# Nanobody variants against a helical site on glycerate 3-kinase

The only phenylalanine in this sequence from glycerate 3-kinase sits on a helix, among leucine, valine and methionine side chains. Histidines and lysines add polar groups to the site, which is the target of a 126-residue nanobody. All structures and binding outcomes here come from computation, not experiment.

Target sequence: MIDKNQIIKAQQEKIERVEKLQEELHKLSMLGLVTIKFLNLPDELKISMNSIHDVSHTIKDVLNGMSPKEAIEKNMAENEEEE

Starting nanobody: EVQLVESGGGLVQPGGSLRLSCAASGRNVNPDIMAWYRQAPGKGRELVAGIMIFGVIVYADSVKGRFTISRDNAKNTLYLQMNSLRPEDTAVYYCLAVQLDDYFSFNVDKAFNEYWGQGTLVTVSS

The two are predicted to dock like this:
Amino acid sequence: MIDKNQIIKAQQEKIERVEKLQEELHKLSMLGLVTIKFLNLPDELKISMNSIHDVSHTIKDVLNGMSPKEAIEKNMAENEEEE
Amino acid sequence: EVQLVESGGGLVQPGGSLRLSCAASGRNVNPDIMAWYRQAPGKGRELVAGIMIFGVIVYADSVKGRFTISRDNAKNTLYLQMNSLRPEDTAVYYCLAVQLDDYFSFNVDKAFNEYWGQGTLVTVSS
């Protein structure tokens, strides 16, 4: 017997795993950028860390209800400002 | 707030050894990065060695093979074992701790705090 509450719980657990992944990606990007700054790592690594940062924010915006297209346009444009 | 206190500096002959310590104390002490910097007379401050939260370690080329950085997380203490010391190692050695406090910030420069010790002098001279 398939219980709709079991289905809802399983989908909620999938969403929670994606939320956790988003948080870990953001944390990784922030640690990477700070490490590059303070431990004198090559600046080329900033491109990778900024990309991970932007992806993490894109996922967050989609989880909060933004369309994927709008979220990508918002977060990819922010890379051009160097902040 | 995090307070850093360095110790272990002093006068030593070339080829000698010193061990520097940096004790971190305060509220919510959980540094993500700890490092040693040094500043010789008339020069800028330069990285000597650093360690991040996963145990990844970086050394300046000038100290590789001679210096060993380590960290005791239980004591919140950073160490620098300095062997085979040379006159060019003479400097004030500073402890740095960097702690992230906002993992969701768009601006990385506002997402961390940096804390510096007051420095400990190392003099390598005959």
């Amino acid at each position: 017997m398939i219980d709709k509450n079991q289905i809802i719980k399983a989908q909620q657990e999938k969403i929670e795993r994606v939320e956790k992944l988003q948080e870990e990606l953001h944390k990784l990007s922030m640690l990477g950028l700070v490490t590059i700054k303070f431990l004198n790592l090559p600046d080329e690594l900033k491109i990778s860390m900024n990309s991970i940062h932007d992806v993490s924010h894109t996922i967050k915006d989609v989880l909060n209800g933004m369309s994927p297209k709008e979220a990508i346009e918002k977060n990819m444009a922010e890379n051009e400002e160097e902040e | 707030e995090v307070q850093l206190v360095e110790s272990g500096g002093g006068l030593v002959q070339p080829g000698g050894s010193l061990r520097l310590s940096c004790a971190a104390s305060g509220r919510n002490v959980n540094p993500d990065i700890m490092a040693w910097y040094r500043q010789a007379p008339g020069k800028g401050r330069e990285l000597v060695a650093g360690i991040m939260i996963f145990g990844v370690i970086v050394y300046a080329d000038s100290v590789k093979g001679r210096f060993t950085i380590s960290r005791d997380n239980a004591k919140n203490t950073l160490y620098l074992q300095m062997n085979s010391l040379r006159p060019e190692d003479t400097a004030v050695y500073y402890c740095l701790a960097v702690q992230l406090d906002d993992y969701f910030s768009f601006n990385v420069d506002k997402a961390f705090n940096e804390y510096w010790g007051q420095g400990t002098l190392v003099t390598v001279s005959s």

Each step mutates the parent, meaning the best design so far. Mutated residues always belong to the nanobody, in its binding loops CDR1, CDR2 and CDR3, and the residues they contact belong to the target.

## Step 1: Ile33Tyr + Ser105Trp

Ile33 in CDR1 rests against target Val34, Thr35 and Leu39, while Ser105 in CDR3 makes a backbone hydrogen bond to His53. The pair comes out far behind in the prediction. The nanobody cannot be placed reliably, so there are no new contacts to read, though either large ring could crowd the interface.

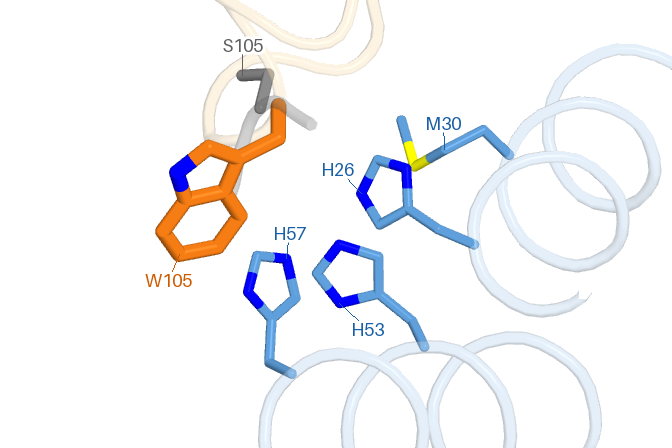
Ser105Trp, with the old side chain in gray, the new one in orange, and target His26, Met30, His53 and His57 in blue. Throughout, dashed lines are the polar contacts of just the one model drawn; the text follows the consensus of the predictions, so the two can differ.

## Step 2: Phe106Asp + Phe112Tyr

In CDR3, Phe106 leans on target His57, and Phe112 covers Val34, Lys37 and Phe38. This variant comes out ahead in the prediction and becomes the parent.

Asp106 hydrogen-bonds to His57. Tyr112 stays on Val34 and Phe38 while hydrogen-bonding to Lys37, which also gains a salt bridge with nanobody Asp109. Both mutations give a polar target residue a polar partner, a plausible benefit that cannot be assigned to either alone.

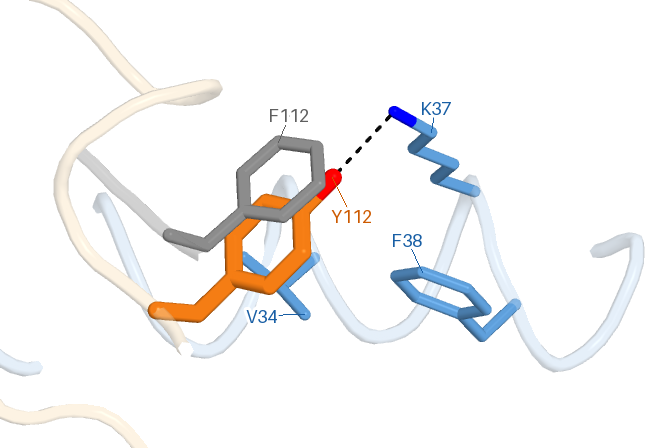
Phe112Tyr beside target Val34, Lys37 and Phe38.

## Step 3: Met52Tyr + Asp106Thr

Met52 in CDR2 touches target Leu31 and Thr35, and Asp106 holds its hydrogen bond to His57. The prediction puts this pair far behind. Tyr52 keeps only Thr35, nanobody Phe54 also loses Leu31, and Thr106 meets His57 without the bond. Lost hydrophobic cover and lost polar pairing may both contribute.

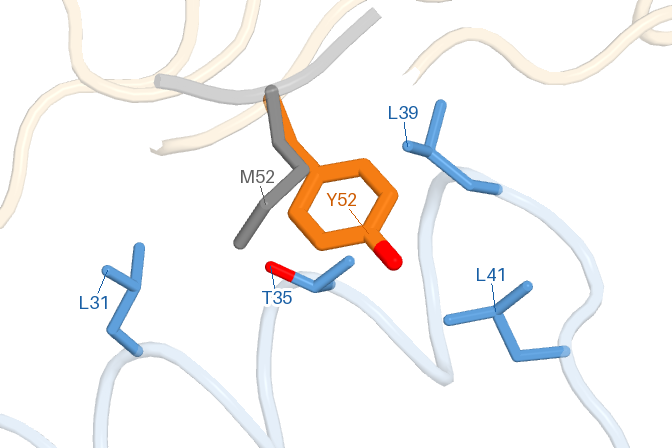
Met52Tyr with target Leu31, Thr35, Leu39 and Leu41.

## Step 4: Val58Asn

Val58 in CDR2 lies against target Leu39, where the helix gives way to a loop. Asparagine comes out ahead in the prediction and is carried forward.

Asn58 hydrogen-bonds to the Leu39 backbone and reaches Leu41. Helix ends often leave backbone groups unpaired, which probably suits an amide. Elsewhere, nanobody Asp106 gains packing and a hydrogen bond with His53, while Ser105 loses a backbone bond to His26.

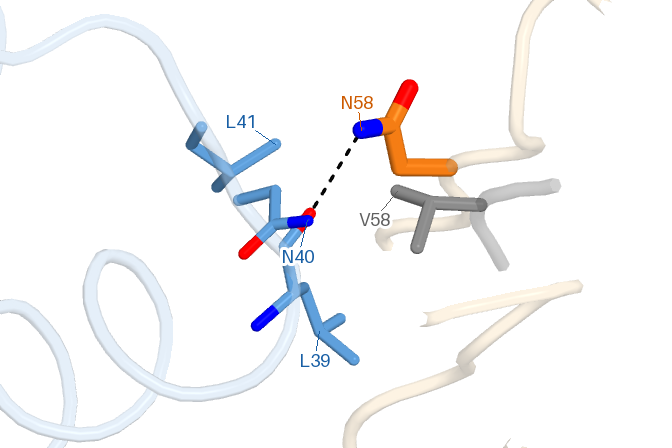
Val58Asn near target Leu39, Asn40 and Leu41.

## Step 5: Asp32Glu + Asn58Tyr

Asp32 in CDR1 contacts target Leu31, and Asn58 bonds to the Leu39 backbone while touching Leu41. Together the mutations land far behind in the prediction. Glu32 retains Leu31, whereas Tyr58 lies on Leu39 and Asn40 without the hydrogen bond. That loss is the likelier cause, although the longer acid may share the blame.

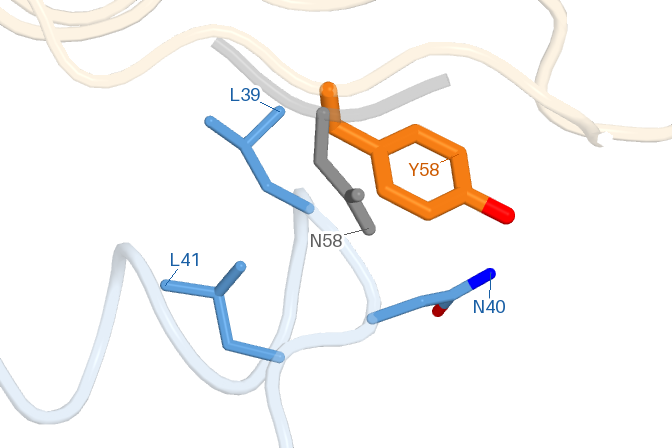
Asn58Tyr near target Leu39, Asn40 and Leu41.

## Step 6: Ile33Glu + Leu100Arg

Ile33 meets target Val34, Thr35 and Leu39, and Leu100 in CDR3 meets Met30 and Leu31. In the prediction, the variant falls far behind its parent. No dependable binding arrangement emerges. Both mutations put charge against mostly nonpolar surface, where shedding water is probably costly.

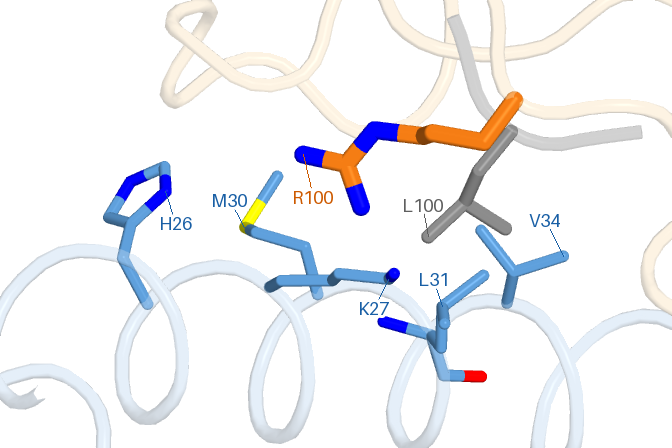
Leu100Arg among target His26, Lys27, Met30, Leu31 and Val34.

## Step 7: Ile53Tyr

Ile53 in CDR2 sits against target Leu31. Tyrosine comes out behind in the prediction. It finds no stable contact with the target, suggesting that a long, flat ring cannot fit where the compact aliphatic side chain does.

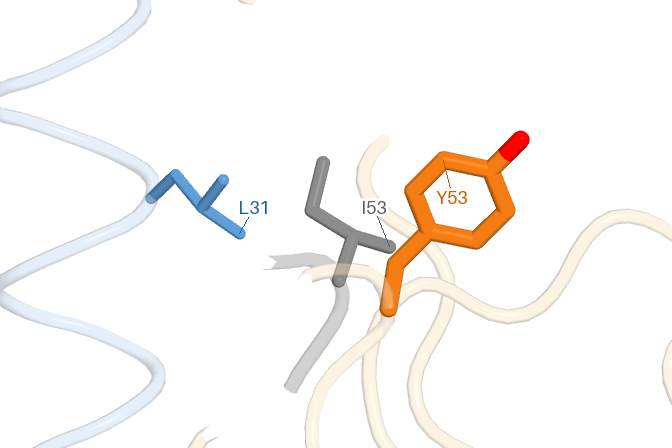
Ile53Tyr with target Leu31.

## Step 8: Gly50Trp + Phe104Thr

Gly50 in CDR2 grazes target Leu39, while Phe104 in CDR3 spans Glu23, His26 and Lys27. The prediction leaves this pair far behind. The modelled complex is too uncertain to interpret. Tryptophan may lack room at a glycine position, but its effect cannot be separated from that of Thr104.

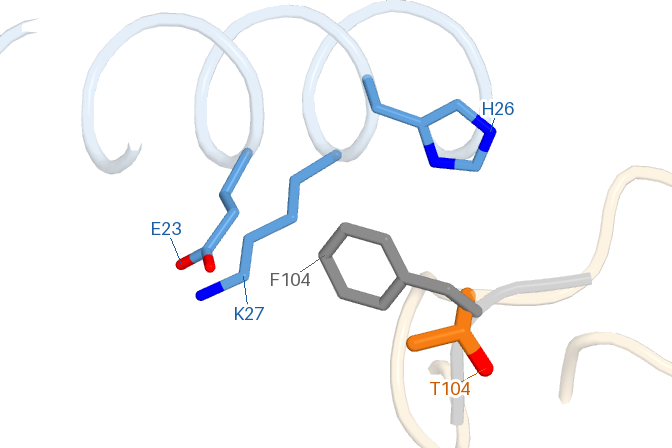
Phe104Thr beside target Glu23, His26 and Lys27.

## Step 9: Leu96Tyr + Tyr112Met

Both CDR3 residues contact target Phe38, and Tyr112 also touches Val34 and hydrogen-bonds to Lys37. This combination comes out far behind in the prediction. There is no trustworthy placement to inspect, but reshaping two neighbors of Phe38 and removing the hydroxyl at 112 could disrupt this patch.

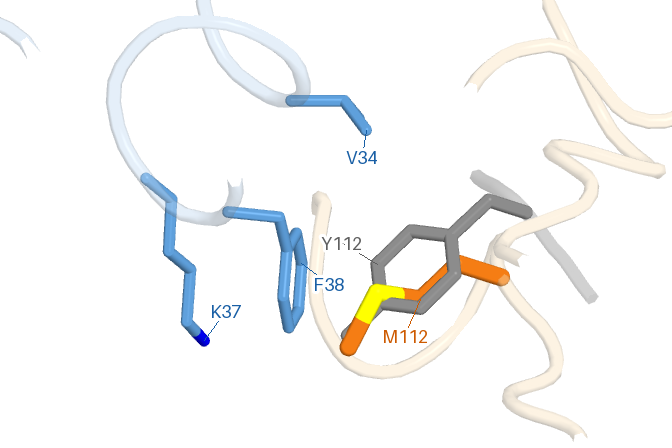
Tyr112Met with target Val34, Lys37 and Phe38.

## Step 10: Leu100Trp + Phe104Asp

Leu100 rests on target Met30 and Leu31, and Phe104 on Glu23, His26 and Lys27. The variant finishes behind the parent in the prediction. Trp100 touches Met30 and Val34 but not Leu31, Asp104 only brushes His26, and nanobody Asp106 loses its packing against His53. Thinner contact along the helix is a likely explanation.

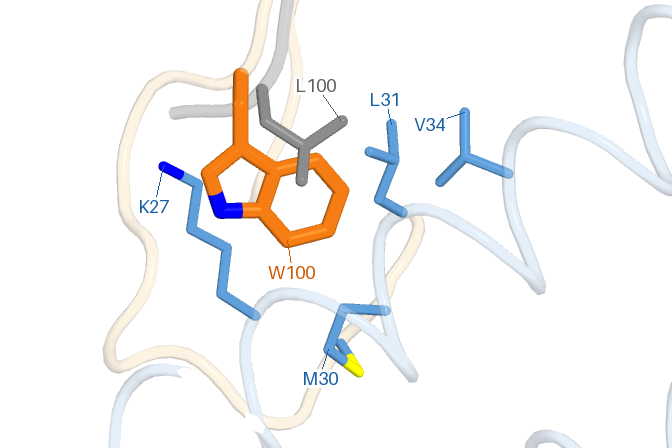
Leu100Trp among target Lys27, Met30, Leu31 and Val34.

## Step 11: Val108Pro

Val108 in CDR3 contacts target Leu33. Proline comes out about level in the prediction, so the parent keeps valine. Pro108 preserves the Leu33 contact, suggesting that another small nonpolar residue can do the same job.

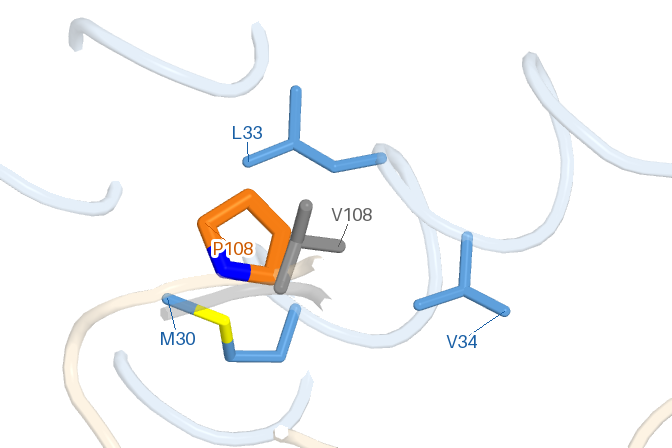
Val108Pro near target Met30, Leu33 and Val34.

## Step 12: Phe104Pro

Phe104 lies across target Glu23, His26 and Lys27. The prediction places proline ahead, and it joins the parent.

Pro104 keeps His26 and Lys27 and trades Glu23 for Met30, while nanobody Leu100 gains Lys27. The compact ring may let CDR3 settle closer while restraining its backbone. Small size alone may not suffice, since the threonine and aspartate variants fall behind, though each carries a second mutation.

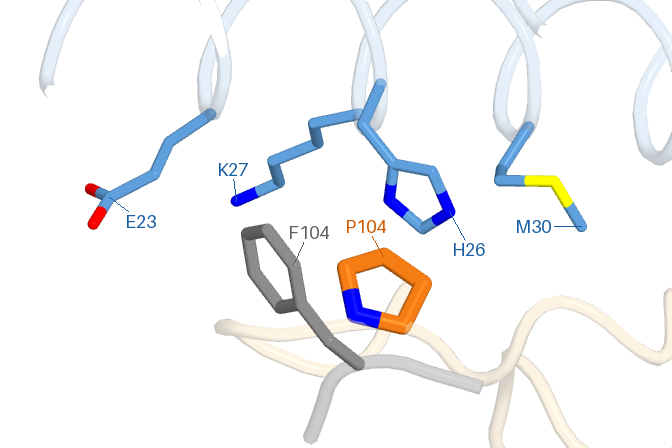
Phe104Pro beside target Glu23, His26, Lys27 and Met30.

## Step 13: Val98Met

Val98 in CDR3 touches target Phe38. Methionine ends up behind in the prediction. Met98 reaches Val34 as well as Phe38, but nanobody Leu100 loses Val34. The longer side chain seems to win its contact by displacing a neighbor.

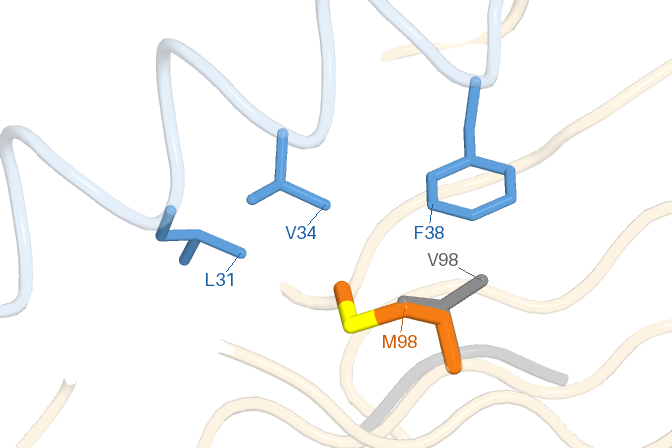
Val98Met with target Leu31, Val34 and Phe38.

## Step 14: Val108Trp

In this parent, Val108 sits against target Met30 and Leu33. With tryptophan, the design comes out behind in the prediction. Trp108 contacts Met30, Val34 and Lys37 but leaves Leu33. Nanobody Asp106 loses His53, and Asp109 loses its salt bridge to Lys37, so the added bulk probably pushes nearby polar pairs apart.

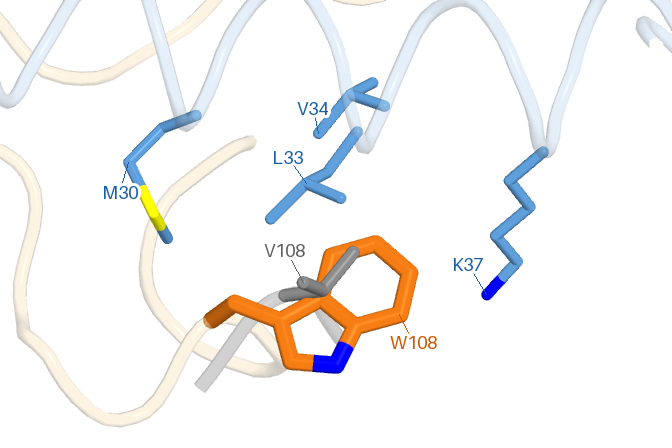
Val108Trp among target Met30, Leu33, Val34 and Lys37.

## Step 15: Ala35Met + Asp101Glu

Ala35 in CDR1 has only glancing contact with target Leu39, as does Asp101 in CDR3 with Lys27. The prediction puts the pair behind. Met35 presses on Phe38 and Leu39, while Glu101 still hardly reaches Lys27. Nanobody Leu47 loses Asn40 and Asp106 loses a hydrogen bond to His26, hinting at a shift that outweighs the added packing.

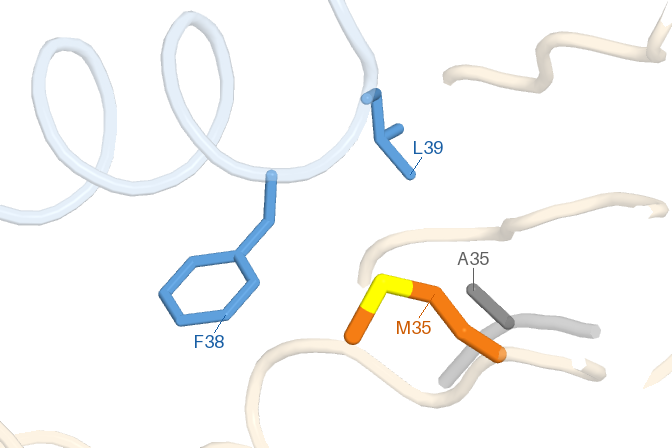
Ala35Met near target Phe38 and Leu39.

## Step 16: Ser105Thr

Ser105 skims target His26 and Met30. Threonine comes out roughly even in the prediction, and serine stays. Thr105 makes the same faint contacts, so its extra methyl group appears to add little.

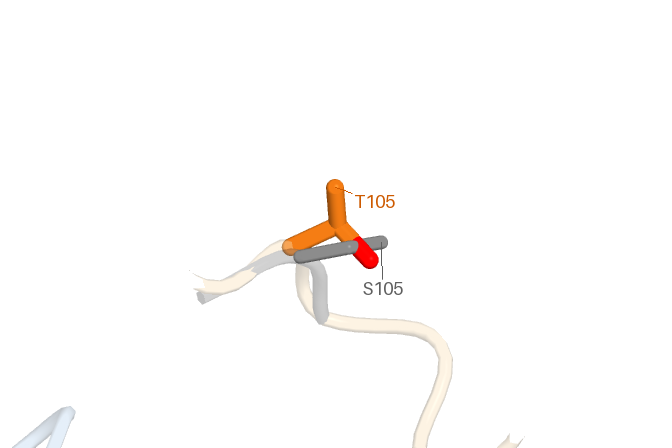
Ser105Thr, with no target residue close enough to be drawn.

## Step 17: Asp32Tyr

Asp32 rests against target Leu31. Tyrosine comes out far behind in the prediction. Tyr32 still touches Leu31, and nanobody Leu100 loses Val34. These modest changes do not explain so large a drop.

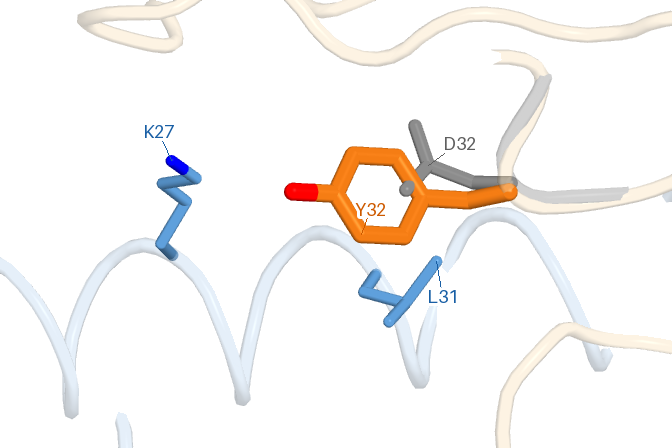
Asp32Tyr beside target Lys27 and Leu31.

## Val58Asn + Phe104Pro + Phe106Asp + Phe112Tyr

The best design of the series carries the mutations from steps 2, 4 and 12. It comes out far ahead of the starting nanobody in the prediction, with a confidently modelled interface.

Final nanobody: EVQLVESGGGLVQPGGSLRLSCAASGRNVNPDIMAWYRQAPGKGRELVAGIMIFGVINYADSVKGRFTISRDNAKNTLYLQMNSLRPEDTAVYYCLAVQLDDYPSDNVDKAYNEYWGQGTLVTVSS

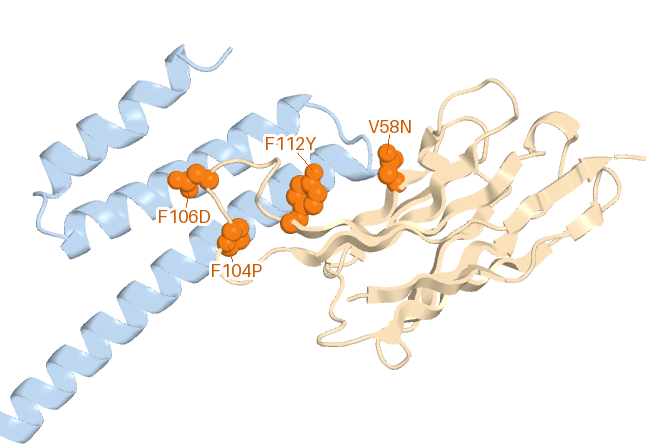
The whole final complex, with the target in pale blue, the nanobody in pale orange and the side chains that differ from the start as orange spheres.

## What this target wants from a binder

The predictions favor closely fitted, mostly nonpolar cover for the helix from target Met30 to Leu39. Nanobody Ile33, Met52, Ile53, Phe54 and Leu100 gather around target Leu31, with Asp32 alongside. Nanobody Leu96, Val98, Tyr112 and Glu114 surround target Phe38, whose backbone hydrogen-bonds to framework Tyr37. Compact side chains suit two CDR3 positions: proline at 104, and valine or proline at 108.

Around this core, the predictions favor polar groups with specific partners. Nanobody Asn58 pairs with the target's Leu39 backbone, Asp106 with His26, His53 and His57, and both Asp109 and Tyr112 with Lys37.

They disfavor extra bulk at nanobody positions 32, 53, 98 and 108, where single mutations fall behind, some despite new contacts. Paired mutations also suggest, less directly, avoiding charge at 33 and 100 and keeping the hydrogen bonds at 58, 106 and 112.